# Reading the interface of a minibinder against peptide deformylase

The covered surface of peptide deformylase combines an arginine-rich loop near the start of the chain, several acidic patches, and a region of nonpolar side chains and accessible backbone. A 93-residue helical minibinder lies across it. Every structure and outcome here comes from prediction, and none has been measured.

Target sequence: MLGSKGRRSGGPAGNASGDPWRERSRTAIRRESEAVMMAVPIRLYGDPVLRERSRQVESFDGELRALAEEMIDSMRTGEGIGLAAPQIGVRLRVIVVEADAVGEEALEPRVLVNPEIVEFSDTEVAYEEGCLSIPEVRADVVRPDEIRLRYRTLAGEPVEERAAGLYARVLQHEIDHLDGRLFIDRIGVVERSQFRKKLREIQKRSVEIAKA

Starting binder: MRRLEFTPEELAYLLFKRYDNPDELYRFLKDVNEGKITFEEYKEVIVRKAPPFTFSDIKTLYAFLRENPFTYEEVVKIWKEAKNSGFEVKLWY

Here is the predicted structure of the unmutated complex.
């Protein structure tokens, strides 16, 4: 039944005269019929909410569940793999991570309430990050490659787990948002200066959206 | 909602790109293909070598590597191509 046909070239199809591979994003294609209900807009760089410390969740209730649903919807509309509540204007310590980014079999996005990193690995890895709140800006960020964290589920149940790989990186990125930190805070001065014009442009858009 | 997924071959290419030493890469591929390491052992390597891979990517690539042996010559050739390519994964955190 299965032949060797799937391995003929050893790489993506391309042409011999150019780069045979192109940049590809992991994007979800949203069906237009499902756009009747609009997701909560993602706040952009320059919005003060992105620089504020988020508060602990104290009540595990229907409003918390509604917030998580809004966050997942906005994350998916923006085609992200993670989101923090301040990115939709809510100063609560809640983050969401897409199911496929969790690093094990998961059927649903994971919601992490009051997350706290309790241990960082000594080993670090540099990898490129982008943020839904800072469109068109991408840079390598050095972070621990493994963490141990504590959080509560939507039902208020405590969880402690270790994370590695993509999951660990997404968690650290989103938890930074809860402390008013952006990934551009973690890159060098020279590299950050390369984005100065783009950051000003995004900040202008952020101000204009706030006036509307 | 529909997603653009990488093919198994594209995932292999991205993995190859992450290695500095094709000899190390070849031995890893051989160990996976011959069943000398478990899925969990394989996954621990991938999470360190290819941080942007989702769990679906890790599973898809594993199945591909289990079914498709590579000769050393193939590994070196593909590795050189991958190191010189602009092919990258972009994620929004």
């Amino acid at each position: 039944m299965l032949g060797s046909k799937g391995r003929r070239s050893g790489g993506p199809a391309g042409n011999a005269s150019g780069d045979p591979w192109r940049e590809r994003s992991r994007t979800a294609i949203r069906r237009e019929s499902e756009a009747v209900m609009m997701a909560v807009p993602i706040r952009l760089y320059g919005d003060p909410v992105l620089r504020e410390r988020s508060r602990q969740v104290e009540s595990f209730d229907g409003e918390l569940r509604a917030l998580a649903e809004e966050m997942i919807d906005s994350m998916r509309t923006g085609e992200g793999i993670g989101l923090a509540a301040p990115q939709i204007g809510v100063r609560l310590r809640v983050i969401v991570v897409e199911a496929d980014a969790v690093g094990e079999e998961a059927l649903e996005p994971r919601v992490l309430v009051n997350p706290e990193i309790v241990e960082f690995s000594d080993t670090e890895v540099a990898y490129e990050e982008g943020c839904l709140s800072i469109p068109e800006v991408r840079a390598d960020v050095v972070r621990p490659d493994e963490i141990r964290l504590r959080y509560r589920t939507l039902a208020g149940e405590p969880v402690e787990e270790r994370a590695a790989g993509l999951y660990a990186r997404v968690l650290q990125h989103e938890i930074d948002h809860l402390d008013g930190r952006l990934f551009i805070d973690r890159i060098g001065v020279v590299e950050r200066s390369q984005f100065r014009k783009k950051l000003r442009e995004i900040q202008k858009r952020s101000v204009e959206i706030a006036k509307a | 909602m529909r997603r653009l997924e990488f093919t198994p071959e594209e995932l292999a290419y991205l993995l190859f790109k992450r290695y500095d030493n094709p000899d190390e890469l070849y031995r890893f591929l051989k160990d996976v293909n011959e069943g000398k390491i478990t899925f969990e052992e394989y996954k621990e390597v991938i999470v360190r070598k290819a941080p942007p891979f989702t769990f679906s990517d890790i599973k898809t690539l594993y199945a591909f590597l289990r079914e498709n042996p590579f000769t050393y010559e193939e590994v070196v050739k593909i590795w050189k191509e991958a190191k010189n390519s602009g092919f990258e994964v972009k994620l929004w955190y």

Each round mutates the template, meaning the best design so far, and is judged against it. Residues belong to the binder unless marked as the target's.

## Round 1: L11S

What happens when a leucine in helix 1 becomes a small, polar serine?

Result: The design ranks lower. L11 has no lasting contact with the target, yet the mutant cannot be placed reliably. Contacts do not explain this, though the leucine may support the binder's own fold.

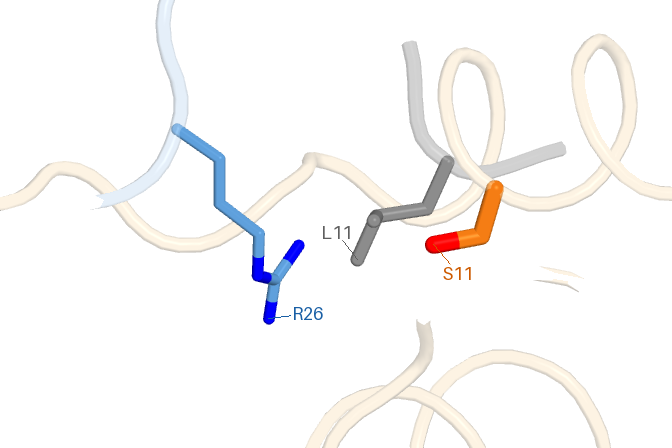
L11S near target R26, with the old side chain gray, the new one orange and target residues blue. Each close-up shows one of several predicted models, with close polar atoms joined by dashes; the text counts only contacts that most of the models share.

## Round 2: R48Y

Can tyrosine stand in for an arginine in helix 3?

Result: Tyrosine ranks lower. R48 forms salt bridges with target D145 and E146, whereas the mutant's position is uncertain. A neutral ring probably suits this acidic patch less well than a positive charge.

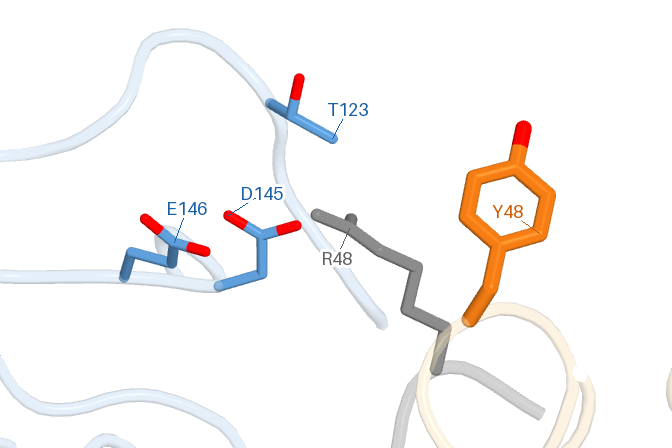
R48Y beside target T123, D145 and E146.

## Round 3: E5K/Y93W

What if a charge is reversed in the opening loop and the last residue gains a larger ring?

Result: The pair ranks far lower, with no dependable pose. In the template, E5 makes a backbone hydrogen bond to target R24. Y93 lies against target E129, L166, R169, V170 and H173 and pairs its backbone with target G130. Tryptophan may crowd this niche, but the charge reversal could also be responsible.

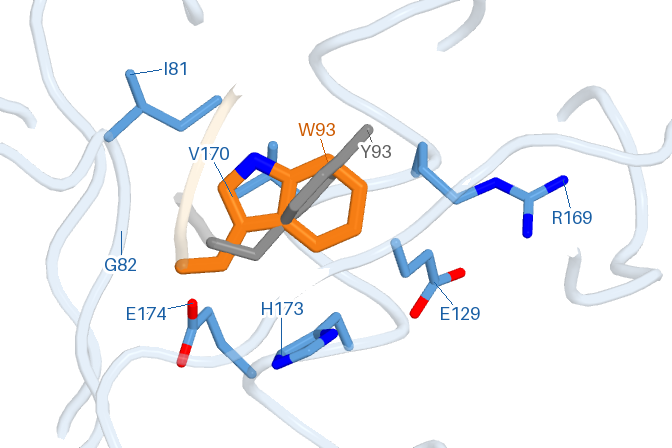
Y93W among target residues including E129, R169, V170 and H173.

## Round 4: R48K/S56R

How does lysine at position 48 fare alongside a new arginine in helix 4?

Result: This design ranks far lower and finds no clear placement. Lysine keeps the charge that R48 offers target D145 and E146, but lacks its forked tip. S56 hydrogen-bonds to target D100, where arginine may be too long despite its complementary charge. The two effects cannot be separated.

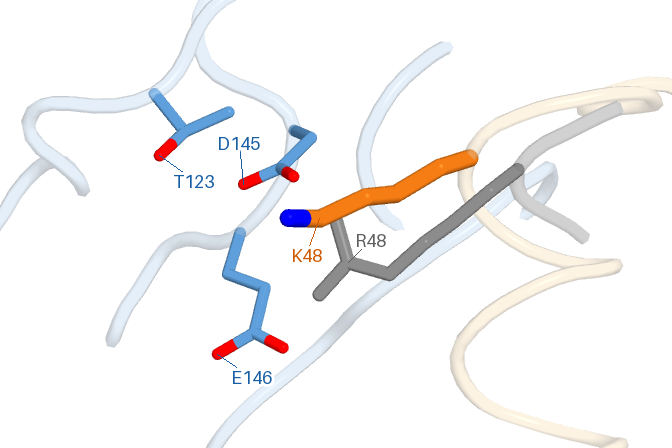
R48K beside target T123, D145 and E146.

## Round 5: E9R/E88F

What follows from replacing two glutamates, one in helix 1 and one in the C-terminal tail?

Result: Together they rank lower, and the pose becomes uncertain. E9 only grazes target R7 and W21, as E88 does target E23 and R24. Removing negative charge beside an arginine-rich loop may be the cost.

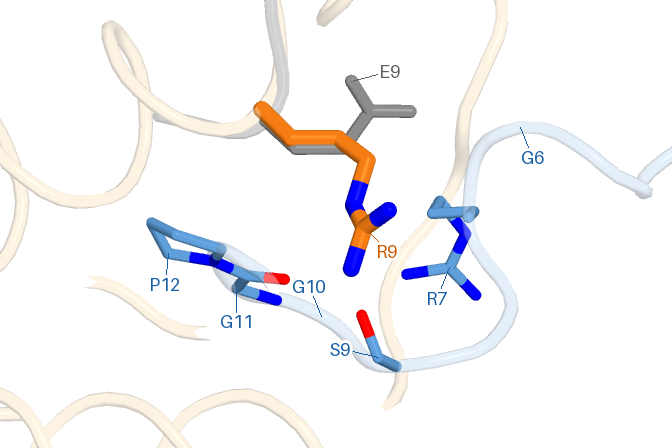
E9R laid onto the template's pose, near target residues including R7, S9 and P12.

## Round 6: L91Y

How does the tail respond when a leucine becomes tyrosine?

Result: The mutant ranks higher and becomes the template. Like leucine, Y91 rests on target I81 and L166 and makes a backbone hydrogen bond to target R138. The pose shifts: P52 gains target L166, positions 54 and 91 stop packing against target R26, and E10 leaves target P12. The broader ring may fill the site better, although it adds no partner of its own.

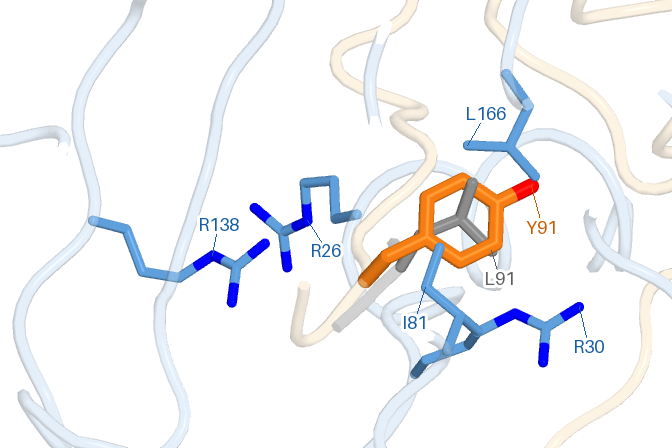
L91Y with target R26, R30, I81, R138 and L166.

## Round 7: S85H

What does histidine do in place of a serine in the loop after helix 5?

Result: It ranks far lower, without a reliable pose. S85 touches target W21 in the starting design but has no consistent partner in this template. The loop may lack room for a ring, though the contacts do not establish that.

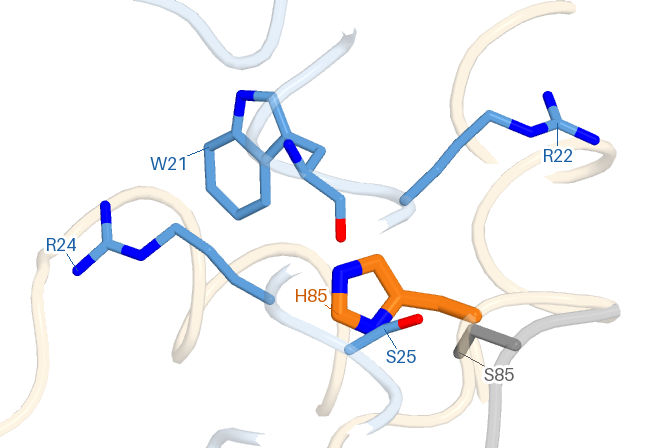
S85H laid onto the template's pose, near target W21, R22, R24 and S25.

## Round 8: W92Q

Can glutamine replace the tail's tryptophan?

Result: The swap ranks lower. W92 spreads over target G130, C131 and L132. Of these, Q92 retains only L132, while keeping the backbone bond to target I81 and adding a hydrogen bond to target R138. The pose shifts, parting A50 from target Y127 and N68 from target R7. The new polar bond apparently cannot repay the lost packing.

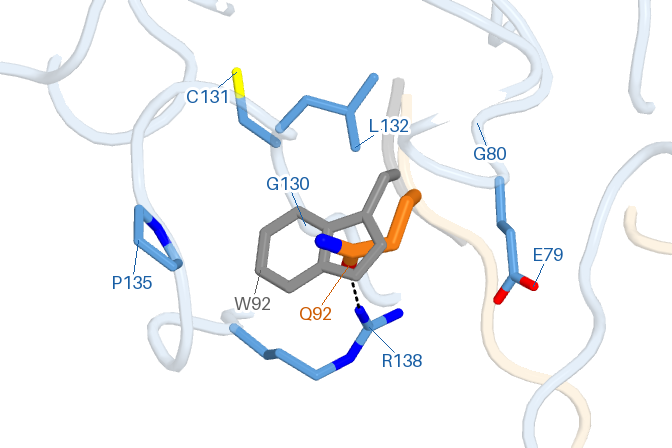
W92Q among target residues including G130, C131, L132 and R138.

## Round 9: T7W/F70D

What if one loop gains an aromatic ring while another trades one for aspartate?

Result: The combination ranks far lower and cannot be confidently positioned. T7 merely brushes target R24, while F70 lies against target R7, G11 and P12. Losing that ring is a plausible cause, but so is added bulk at position 7.

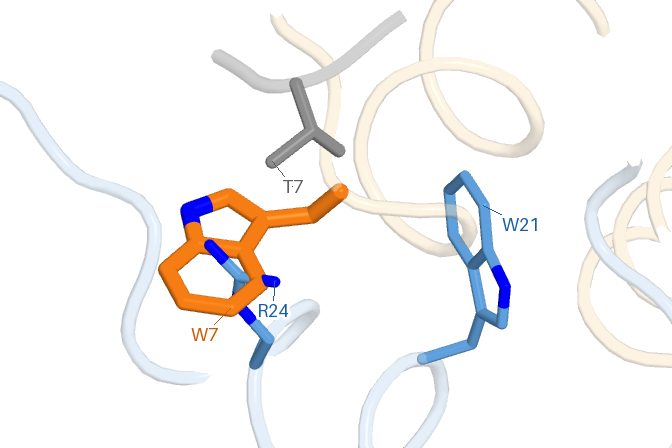
T7W laid onto the template's pose, near target W21 and R24.

## Round 10: F6L

Does it matter if a phenylalanine in the opening loop becomes leucine?

Result: The rank is about level, and the template stays. Neither side chain holds a steady target contact here, which may explain the tolerance. The pose shifts and N68 loses target R7, at no evident cost.

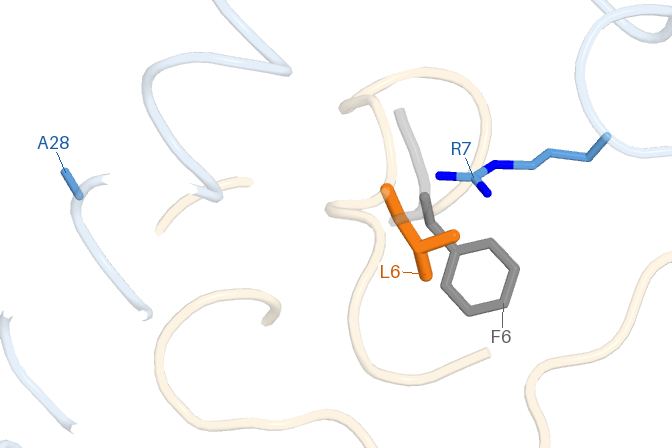
F6L with target R7 and A28.

## Round 11: P69W

What comes of exchanging a proline for tryptophan between helices 4 and 5?

Result: Tryptophan ranks far lower, leaving the pose unresolved. P69 both rests against target R7 and makes a backbone hydrogen bond to it. Proline's rigidity may shape the loop for that contact.

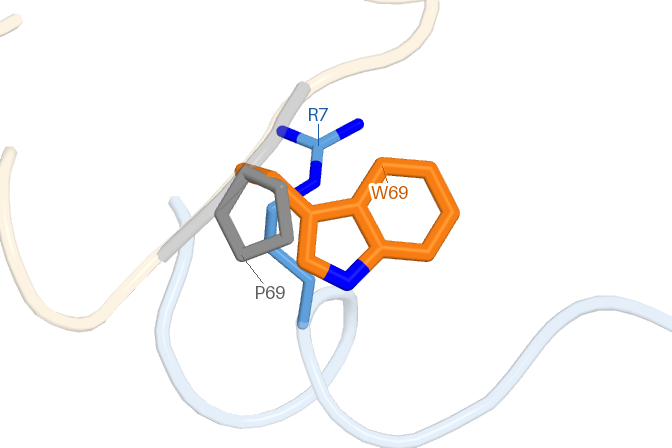
P69W laid onto the template's pose, beside target R7.

## Round 12: R3L/V47Q

What if the opening loop loses a positive charge while a valine in helix 3 turns polar?

Result: This pair ranks higher, and both mutations enter the template. R3 has no stable partner, whereas L3 settles against target R26, I81 and D100. Q47 covers target A164 and G165 just as valine does. M1 gains target R76, although hydrogen bonds are lost from A50 to target Y127 and from T54 and F55 to target D100. Leucine's new packing is a plausible contributor, but neither mutation is tested alone.

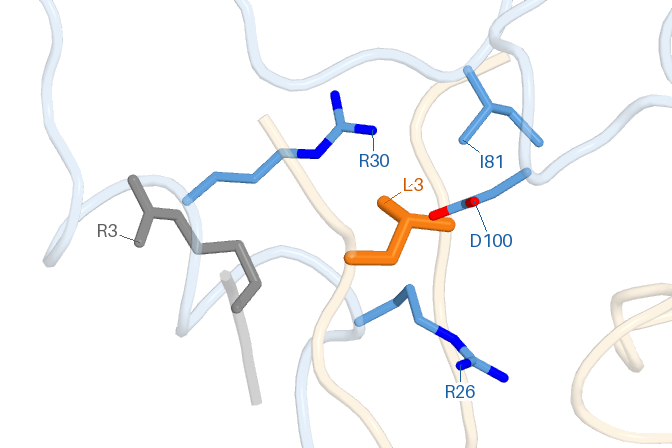
R3L, with the old binder laid onto the new pose, near target R26, R30, I81 and D100.

## Round 13: E88F

How does this tail mutation from round 5 behave alone, on the current template?

Result: It ranks far lower, with no trustworthy placement. E88 only skims target E23 and R24, so direct contact explains little. Its charge, or its influence on the tail's shape, may matter more.

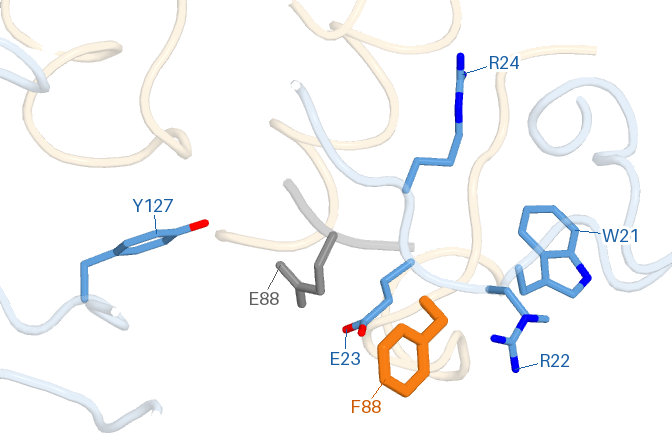
E88F laid onto the template's pose, near target W21, R22, E23, R24 and Y127.

## Round 14: R2Q/F6Y

What do a glutamine and an extra hydroxyl group do to the opening loop?

Result: The design ranks lower. R2 has no regular contact, and Q2 scarcely reaches target A28. Y6 keeps the packing that F6 now has against target R24 and R26, adding a hydrogen bond to the backbone of that R24. T54, F55 and S56 gain hydrogen bonds to target D100, but L3 stops packing there and M1 leaves target R76. Whichever mutation is responsible, the lost packing seems to outweigh the added bonds.

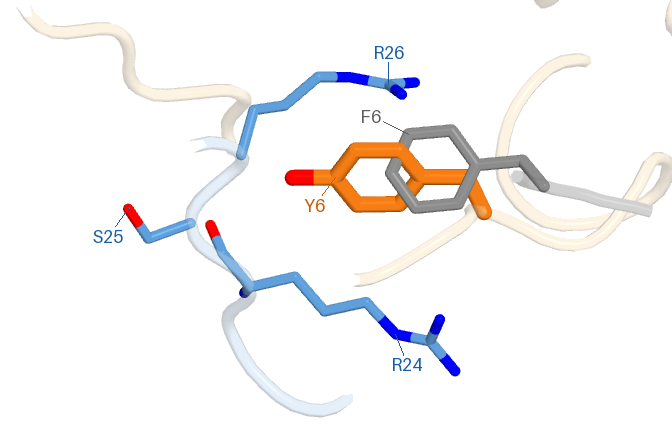
F6Y beside target R24, S25 and R26.

## Round 15: P52M

What happens when a proline in the loop before helix 4 becomes methionine?

Result: Methionine ranks far higher and joins the template. Both residues lie against target Y127, so the contacts alone do not explain the gain. A longer, flexible side chain may fit the aromatic ring more closely, or the loop may relax without proline.

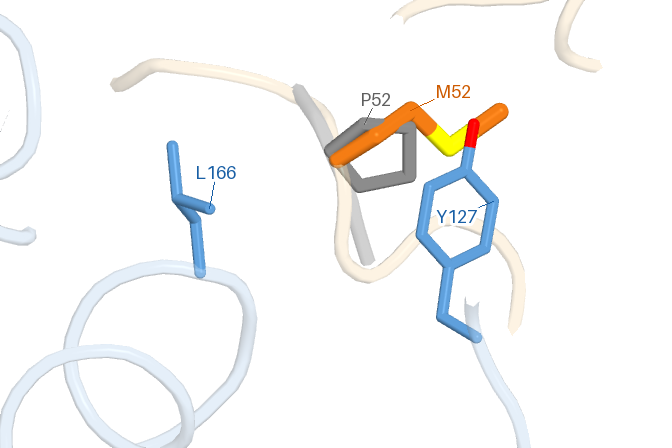
P52M with target Y127 and L166.

## Round 16: E81I

What is the effect of a nonpolar isoleucine replacing a glutamate in helix 5?

Result: The rank is essentially unchanged, so the template stands. E81 lightly touches target G10 and A13, while the isoleucine leans on target W21. Meanwhile K90 loses a salt bridge to target E128, and W92 its packing against target R138. Gains and losses may cancel.

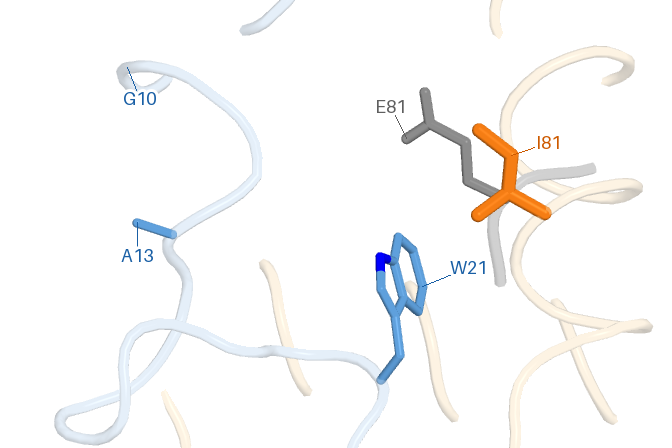
E81I near target G10, A13 and W21.

## R3L/V47Q/P52M/Y91 together: what the target asks of a binder

The best design carries R3L/V47Q/P52M/L91Y. It ranks far higher than the start, and its predicted interface is confident.

Final binder: MRLLEFTPEELAYLLFKRYDNPDELYRFLKDVNEGKITFEEYKEVIQRKAPMFTFSDIKTLYAFLRENPFTYEEVVKIWKEAKNSGFEVKYWY

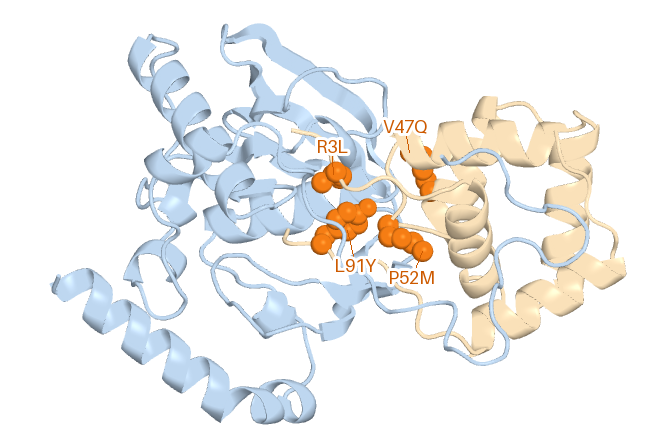
The final complex, with the target pale blue, the binder pale orange and side chains that differ from the start as orange spheres.

The predictions favor an aromatic tail that also hydrogen-bonds through its backbone: Y91 against target I81 and L166, W92 across target G130 to L132, and Y93 beside target R169, V170 and H173. They favor methionine at position 52, against target Y127. Nonpolar L3 near target R26 and I81 is favored too, though only tested together with Q47.

Around these positions, the modelled interface matches charges, with E10 and D57 facing target R24 and R26, and R48, K59 and K90 facing acidic target residues. The predictions also support keeping L11, P69, S85 and E88, even where direct contact is sparse. They disfavor new rings at positions 48, 69, 85 and 88, and trading broad packing for extra hydrogen bonds.